Client: The target is a GntR family transcriptional regulator from Bacillota: MFTIDVMSRVPVYEQLIKQVEDQVLKGIMKEGDKMPSVRSLSMELSTNPNTIQKAYMELDRRGILVSVPGKGSFISAEALKIVGNQSKEKLSDLKEIVRKLAYAGVSKSEITDMIEEVYKRI

The starting nanobody is: EVQLQASGGGLVQAGGSLRLSCAASGRTSSIFVMAWFRQAPGKEREFVTAITRRAGTTSYTDSVKGRFTISRDNAKNTVYLEMNSLKPEDTAVYYCATTTKIVLTMNPRPEQFEYWGQGTQVTVSS

Predicted complex (target, then binder):
Amino acid sequence: MFTIDVMSRVPVYEQLIKQVEDQVLKGIMKEGDKMPSVRSLSMELSTNPNTIQKAYMELDRRGILVSVPGKGSFISAEALKIVGNQSKEKLSDLKEIVRKLAYAGVSKSEITDMIEEVYKRI
Amino acid sequence: EVQLQASGGGLVQAGGSLRLSCAASGRTSSIFVMAWFRQAPGKEREFVTAITRRAGTTSYTDSVKGRFTISRDNAKNTVYLEMNSLKPEDTAVYYCATTTKIVLTMNPRPEQFEYWGQGTQVTVSS
């Protein structure tokens, strides 16, 4: 479970987006789950309603949320697929990072040791 | 750490009323939401109702809307569940639960809650 850190350099609206995406990926939030209203969540987090609205609109634009007039915002049927595809694109980014590290002289064994360390902490 | 103590269960005839309470102790200042779940024999634990600490926003599962009312006393770190027009299908062990983490849905699931009381039995006879 994730909290919003107002002291973080990451904007609150981005933190909220990442929290929703992570909870969808982990199966904590599922298709058809209703989001709190913008006003209600704004009061709970002591955050400008415009910030909450911006996060909801971006999630809607990505297809992760669906807005139903008069009823609110809900996790879409496509949410898990969309968030999963975003994670696969990170593998492509990782390949490019590894390629650049290799050109800079970082050995394969150094990278492999780092990967092993990360997986041990899961 | 937060400790929860639920009480107020019992046996009642259909159509009757009960009032449950759940007192929180320990590190209660960071509580985001307090909720009631229930578990009937042979069934999974299901959401009943919740109330948030700051805004007092309430949510209810559909089967209890209009019959159950959640409320709280912040000075005592206690929530109450008024159960009216009770039906035999309301028979279950009722658990209070809480978390300090943000809950982003109006229909929360048990895995979103960090701390649980031991429960109190509610039995509704026909």
């Amino acid at each position: 479970m994730f909290t919003i850190d107002v002291m973080s350099r990451v904007p609150v609206y981005e933190q909220l987006i990442k929290q929703v995406e992570d909870q969808v990926l982990k199966g904590i939030m599922k298709e058809g789950d209703k989001m709190p209203s913008v006003r209600s969540l704004s009061m709970e987090l002591s955050t400008n309603p415009n910030t909450i609205q911006k996060a909801y609109m971006e999630l809607d634009r990505r297809g992760i949320l669906v807005s139903v007039p008069g009823k609110g915002s809900f996790i879409s049927a496509e949410a898990l697929k969309i968030v999963g595809n975003q994670s696969k694109e990170k593998l492509s980014d990782l390949k490019e990072i590894v390629r650049k590290l290799a050109y800079a002289g970082v050995s394969k064994s150094e990278i492999t040791d780092m990967i092993e360390e990360v997986y041990k902490r899961i | 750490e937060v400790q929860l103590q639920a009480s107020g269960g019992g046996l009642v005839q259909a159509g009757g009323s009960l009032r449950l309470s759940c007192a929180a102790s320990g590190r209660t200042s960071s509580i985001f939401v307090m909720a009631w779940f229930r578990q009937a024999p042979g069934k999974e634990r299901e959401f009943v109702t919740a109330i948030t600490r700051r805004a007092g926003t309430t949510s209810y599962t559909d089967s209890v809307k209009g019959r159950f009312t959640i409320s709280r006393d912040n000075a005592k770190n206690t929530v109450y569940l008024e159960m009216n027009s009770l039906k035999p299908e309301d028979t279950a062990v009722y658990y209070c639960a809480t978390t300090t983490k943000i809950v982003l849905t109006m229909n929360p699931r048990p895995e979103q809650f960090e701390y649980w009381g031991q429960g109190t039995q509610v039995t509704v006879s026909s």

Consultant: Every structure and binding outcome discussed here is computed, not measured.

Client: Numbering each chain sequentially, what does T100V do in the nanobody's CDR3?

Consultant: Predicted binding is essentially unchanged, so the parent sequence stays. Thr100 has no consistent target contact, and the similarly sized valine only grazes the target's Thr3. The binder's Leu104 also picks up target Val20, without evident benefit.

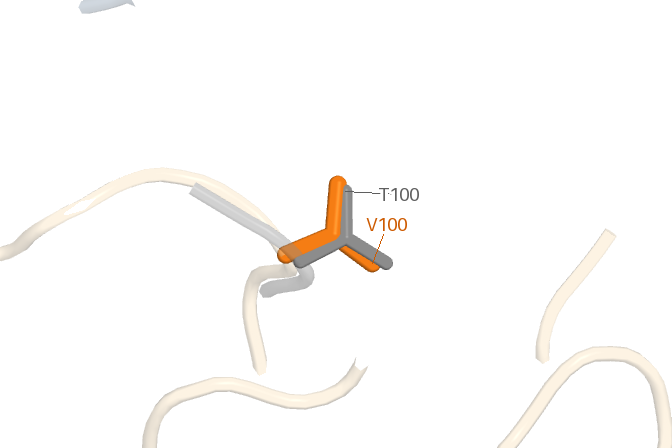
T100V, with no target residue near enough to draw; close-ups show old side chains in gray, new ones in orange and target residues in blue. Only one of the repeated predictions is pictured each time, with dashes for its possible hydrogen bonds; the text goes by what most predictions agree on, which may be fewer bonds.

Client: And T105D, in the same loop?

Consultant: Computed binding drops sharply, and we keep threonine. Thr105 hydrogen-bonds to the backbone of target Lys34, whereas the variant has no reliable placement. A negative charge close to the target's Asp33 may be the difficulty.

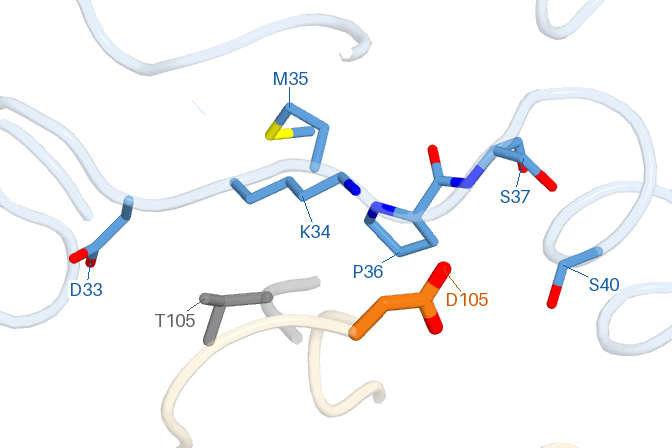
T105D laid onto the parent's pose, near target Asp33, Lys34 and Pro36.

Client: What about R54Y/T57A/L104M, spanning CDR2 and CDR3?

Consultant: The calculation disfavors it, so it is set aside. In the parent, Arg54 lies against target Glu44 and hydrogen-bonds to Ser46, Thr57 brushes Ser40, and Leu104 nestles among the target's Leu16, Gln19, Met29 and Leu41. The variant's binding mode is uncertain, and no single mutation can be blamed.

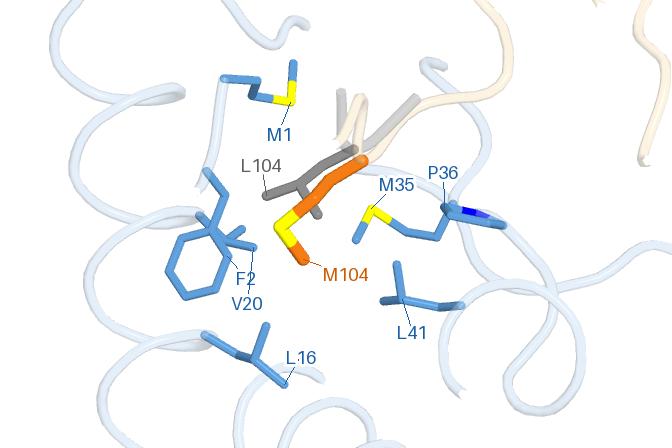
L104M, with target Leu16, Val20, Met35 and Leu41.

Client: How does L104D fare alone?

Consultant: Predicted binding is much weaker, and leucine stays. No dependable complex emerges. Since Leu104 occupies a largely hydrophobic patch, a short, charged aspartate would probably lose that packing and pay heavily for shedding its water.

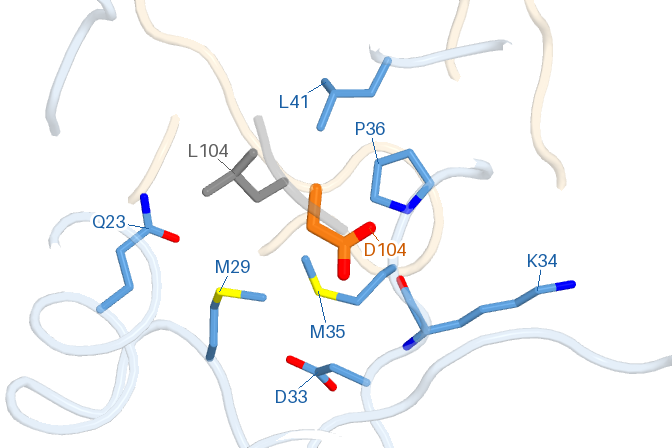
L104D laid onto the parent's pose, near target Met29, Met35 and Leu41.

Client: What happens with V103I/L104E/N107D in CDR3?

Consultant: Computed binding falls steeply, and none is kept. Val103 only skims target Pro36, and Asn107 skims Asp33 and Lys34; the variant cannot be placed with confidence. Glutamate in the hydrophobic patch is a likely culprit, though the other mutations could contribute.

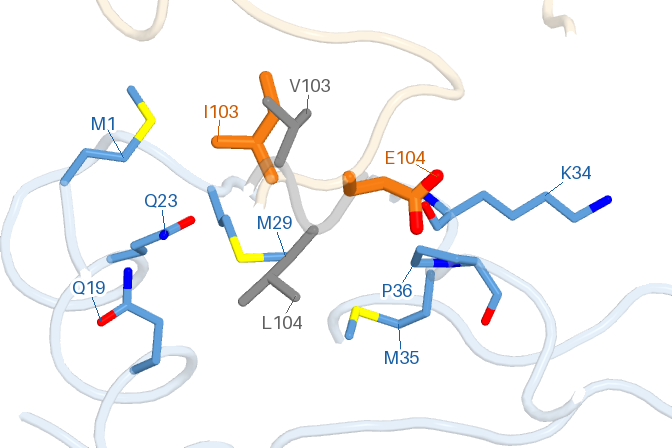
L104E and V103I laid onto the parent's pose, near target Gln19, Met29 and Pro36.

Client: Over in CDR2, what does R53S do?

Consultant: It makes little difference to predicted binding, and the parent sequence stands. Arginine and serine both just brush target Glu44, suggesting that this positive charge contributes little despite the nearby acid.

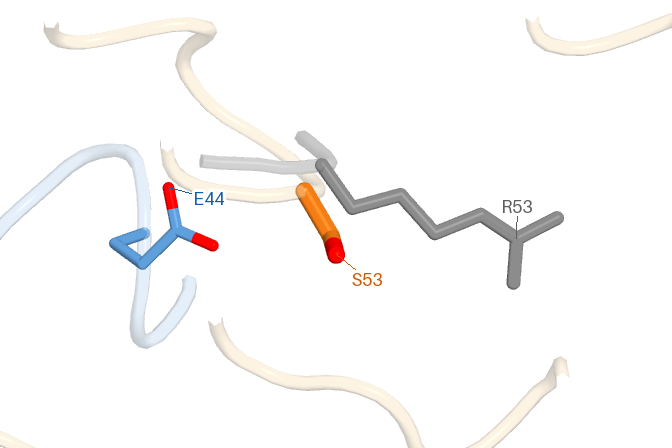
R53S, with target Glu44.

Client: And R54F, next door?

Consultant: Predicted binding is weaker, so it is discarded. Phenylalanine still rests against target Glu44 and makes a backbone hydrogen bond with it, but its ring cannot replace arginine's hydrogen bond to Ser46. That loss may explain the decline, although the binder's Leu104 also loses touch with target Leu16.

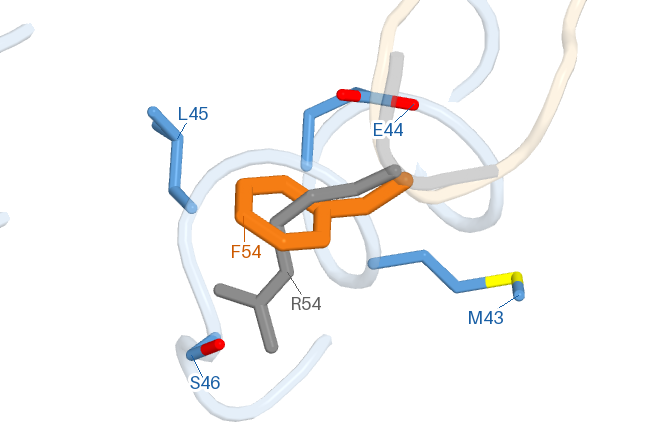
R54F, with target Glu44, Leu45 and Ser46.

Client: How about R54K?

Consultant: Computed binding holds level, and arginine remains. Lysine preserves both the packing against target Glu44 and the hydrogen bond to Ser46, and makes a backbone hydrogen bond with Glu44. Set beside phenylalanine, this suggests that the position suits a long, positive hydrogen-bond donor.

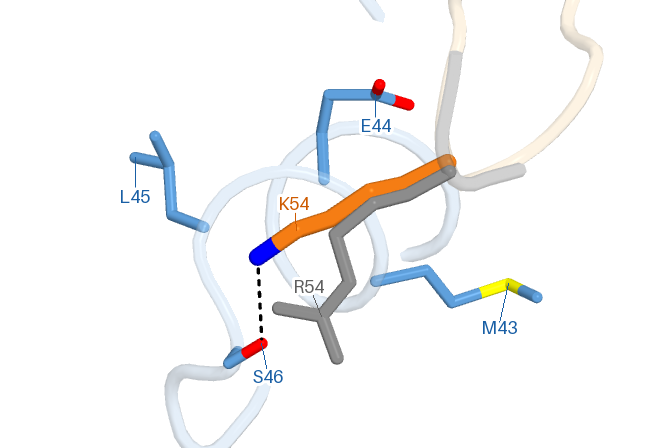
R54K, with target Glu44 and Ser46.

Client: What comes of F32Y/A55F/L104A, one mutation in each CDR?

Consultant: It is strongly disfavored by the calculation and goes no further. The parent's Phe32 leans on target Glu44, while Ala55 sits against Met43 and Glu44 and makes a backbone hydrogen bond with the latter. The variant has no trustworthy pose. Alanine at 104 could leave the hydrophobic patch unfilled, and phenylalanine at 55 could crowd the helix, but these effects cannot be separated.

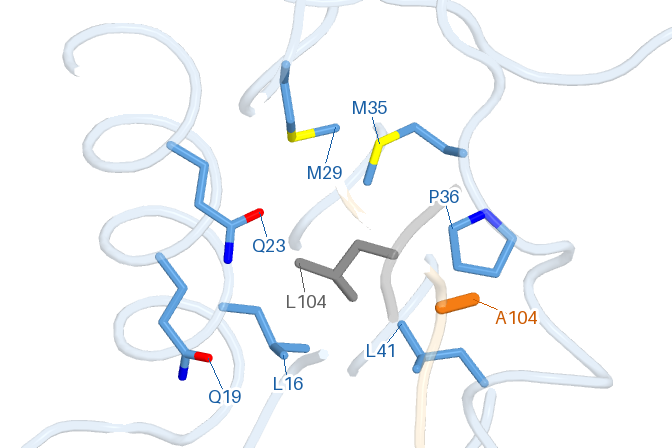
L104A, with target Leu16, Gln19, Met29 and Leu41.

Client: What does I102L do in CDR3?

Consultant: Computed binding goes up, and this becomes the parent sequence. Ile102 contacts the target's Thr3, Ile4 and Leu45. Leucine instead lies against Phe2 and Gln19 and forms a hydrogen bond with Phe2, main chain to main chain. Moving the branch point away from the backbone may help the loop settle against the target's N-terminal segment. The binder's Thr105 also exchanges its hydrogen bond to Lys34 for contact with Met29 and Asp33.

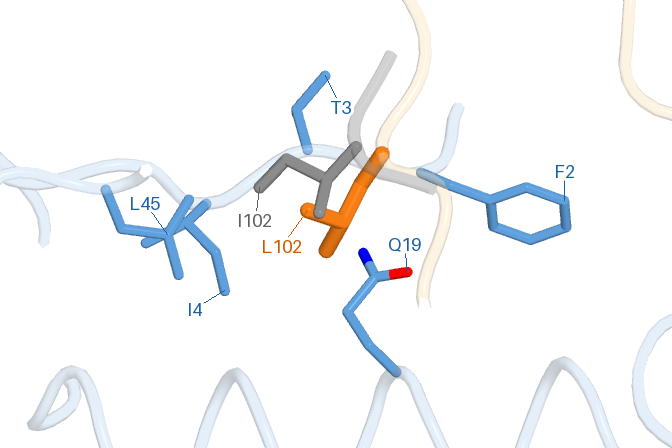
I102L, with target Phe2, Thr3, Ile4, Gln19 and Leu45.

Client: On that background, what about T105N?

Consultant: Predicted binding is stronger, so Asn105 is carried forward. It retains threonine's contacts with target Met29 and Asp33 and adds a hydrogen bond to Asp33. Its neutral amide can donate to that carboxylate, which the similarly shaped aspartate ordinarily cannot. That may explain their opposite outcomes, though their parents differ.

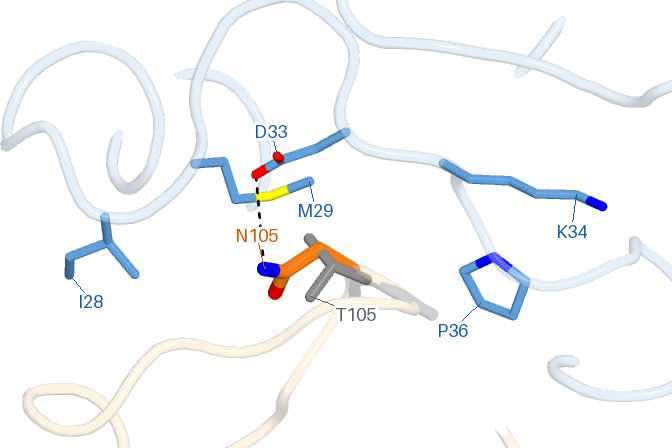
T105N, with target Met29, Asp33 and Lys34.

Client: How does T52R/R53W/K101Q turn out, across CDR2 and CDR3?

Consultant: The calculation favors it, and all three join the parent sequence. Thr52 hydrogen-bonds to target Glu44; arginine forms a salt bridge there and also reaches Pro36. Lys101 only grazes target Phe2, whereas glutamine hydrogen-bonds to its backbone and contacts Met1. Trp53 has no lasting target contact. Meanwhile, the binder's Ala55 shifts from Met43 to Ser40, and CDR2 gives up backbone hydrogen bonds with Glu44. Arg52 and Gln101 are plausible contributors, but neither is tested alone.

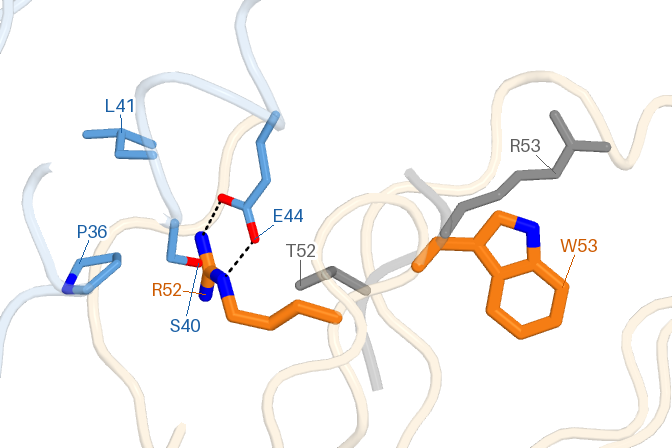
T52R and R53W, with target Pro36, Ser40 and Glu44.

Client: And T57S in CDR2?

Consultant: Predicted binding is about the same, so threonine stays. In this parent, Thr57 hydrogen-bonds to target Ser40, and serine does likewise. The extra methyl group appears dispensable.

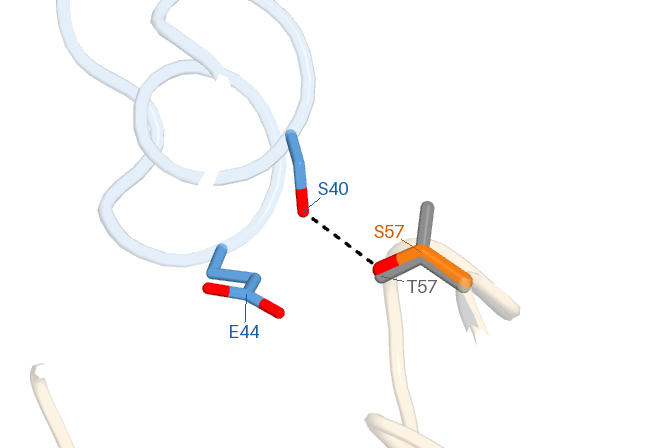
T57S, with target Ser40 and Glu44.

Client: What if R52T/L102I/N105T restores three starting residues?

Consultant: Computed binding goes down a long way, and the parent sequence is retained. The salt bridge to target Glu44 reverts to a hydrogen bond, position 52 loses Pro36, and position 105 loses its hydrogen bond to Asp33. Ala55 recovers its earlier contacts, evidently without compensating. Ile102 trades target Gln19 for Leu45 but keeps the main-chain bond to Phe2, so that bond does not require leucine. The result supports the three replaced residues as a group.

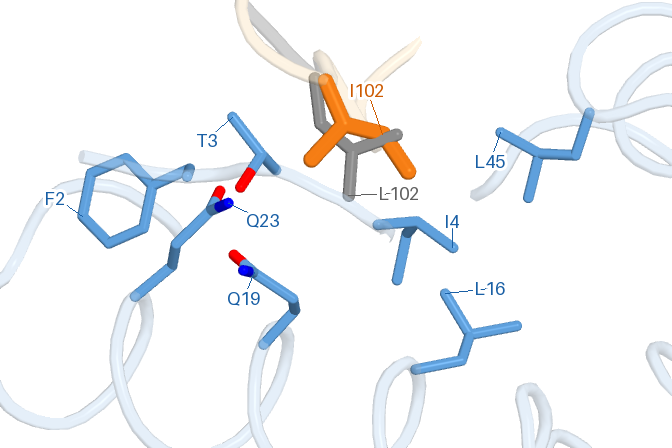
L102I, with target Phe2, Ile4, Gln19 and Leu45.

Client: What about Q101L/L102P/R109K in CDR3?

Consultant: Predicted binding is far weaker, and the variant is dropped. It yields no reliable arrangement, but chemistry offers possible reasons. Leucine lacks the amide with which Gln101 bonds to target Phe2, and proline lacks a backbone NH for pairing with that segment. Lysine may not reproduce both Arg109's salt bridge to target Asp33 and its hydrogen bond to the Ile28 backbone.

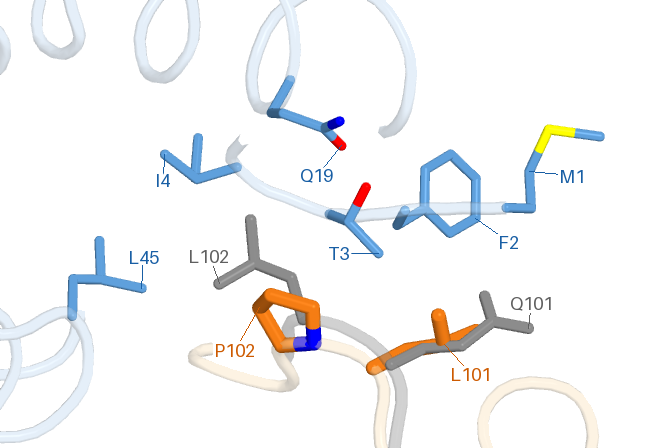
L102P and Q101L laid onto the parent's pose, near target Met1, Phe2 and Ile4.

Client: And V103L/L104R/R109G, in the same loop?

Consultant: The calculation heavily disfavors it, leaving the parent sequence in place. Its pose is again uncertain. Val103 has little contact to lose, but arginine at 104 would bring charge among the target's Leu16, Val20, Met29 and Leu41, while glycine at 109 removes the side chain that pairs with Asp33. Either could be costly.

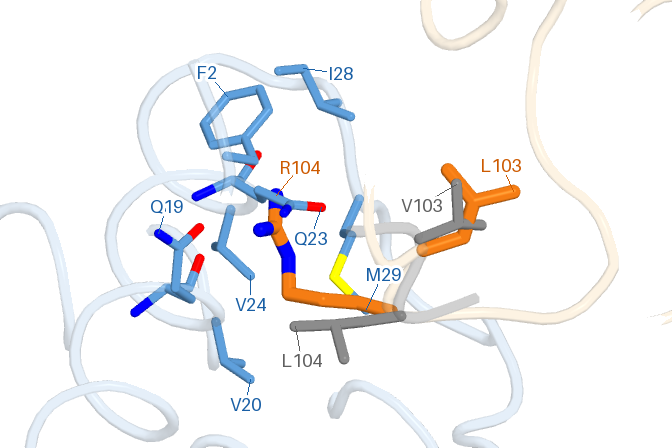
L104R and V103L laid onto the parent's pose, near target Gln19, Val20 and Met29.

Client: What does R52L/A55L/Q112G do across CDR2 and CDR3?

Consultant: Computed binding declines sharply, so it is not adopted. Leu52 still touches target Glu44 but loses the salt bridge and Pro36. The bulkier Leu55 contacts Met43 instead of Ser40 and Glu44, and Gly112 keeps only a trace of glutamine's contact with Ile28. The binder's Arg54 also stops packing against Glu44, Thr57 loses its bond to Ser40, and Gln101 leaves Met1. Leu102 gains contacts with target Thr3 and Gln23, but these apparently cannot offset the losses.

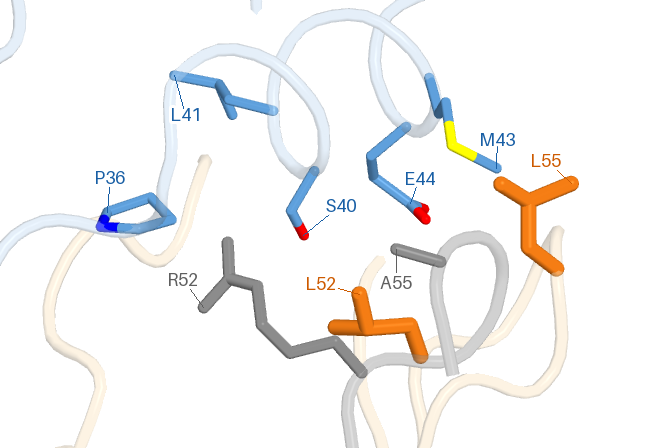
R52L and A55L, with target Pro36, Ser40, Met43 and Glu44.

Client: Which design comes out best overall?

Consultant: The one carrying T52R/R53W/K101Q/I102L/T105N, with a confidently modelled interface and much stronger predicted binding than the start.

Its sequence is: EVQLQASGGGLVQAGGSLRLSCAASGRTSSIFVMAWFRQAPGKEREFVTAIRWRAGTTSYTDSVKGRFTISRDNAKNTVYLEMNSLKPEDTAVYYCATTTQLVLNMNPRPEQFEYWGQGTQVTVSS

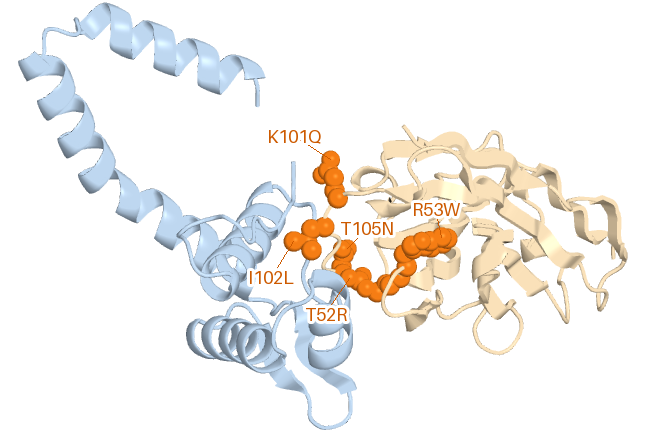
The final complex, with the target in pale blue, the binder in pale orange and side chains differing from the start as orange spheres.

Client: So what does this target want from a binder?

Consultant: In CDR3, the predictions favor leucine at 104, filling the patch formed by target Leu16, Gln19, Val20, Met29 and Leu41. They also favor leucine at 102 against target Phe2, and a neutral hydrogen-bond donor, asparagine, at 105 facing Asp33. The best design further uses Gln101 to bond to the Phe2 backbone, Met106 to pair with the Lys34 backbone and Arg109 to bridge to Asp33, though their individual contributions are untested.

In CDR2, the predictions favor polar partners for the target's Ser40, Glu44 and Ser46: arginine at 52, as part of a combination, arginine or lysine at 54, and threonine or serine at 57. Positions 53 and 100 appear more tolerant.

They argue against aspartate at 105 and phenylalanine at 54, and against disturbing Leu104, especially with a charge: every variant replacing it has weaker predicted binding. Bulk at 55, proline at 102 and losing Arg109 also look risky, although that evidence comes only from combined mutations.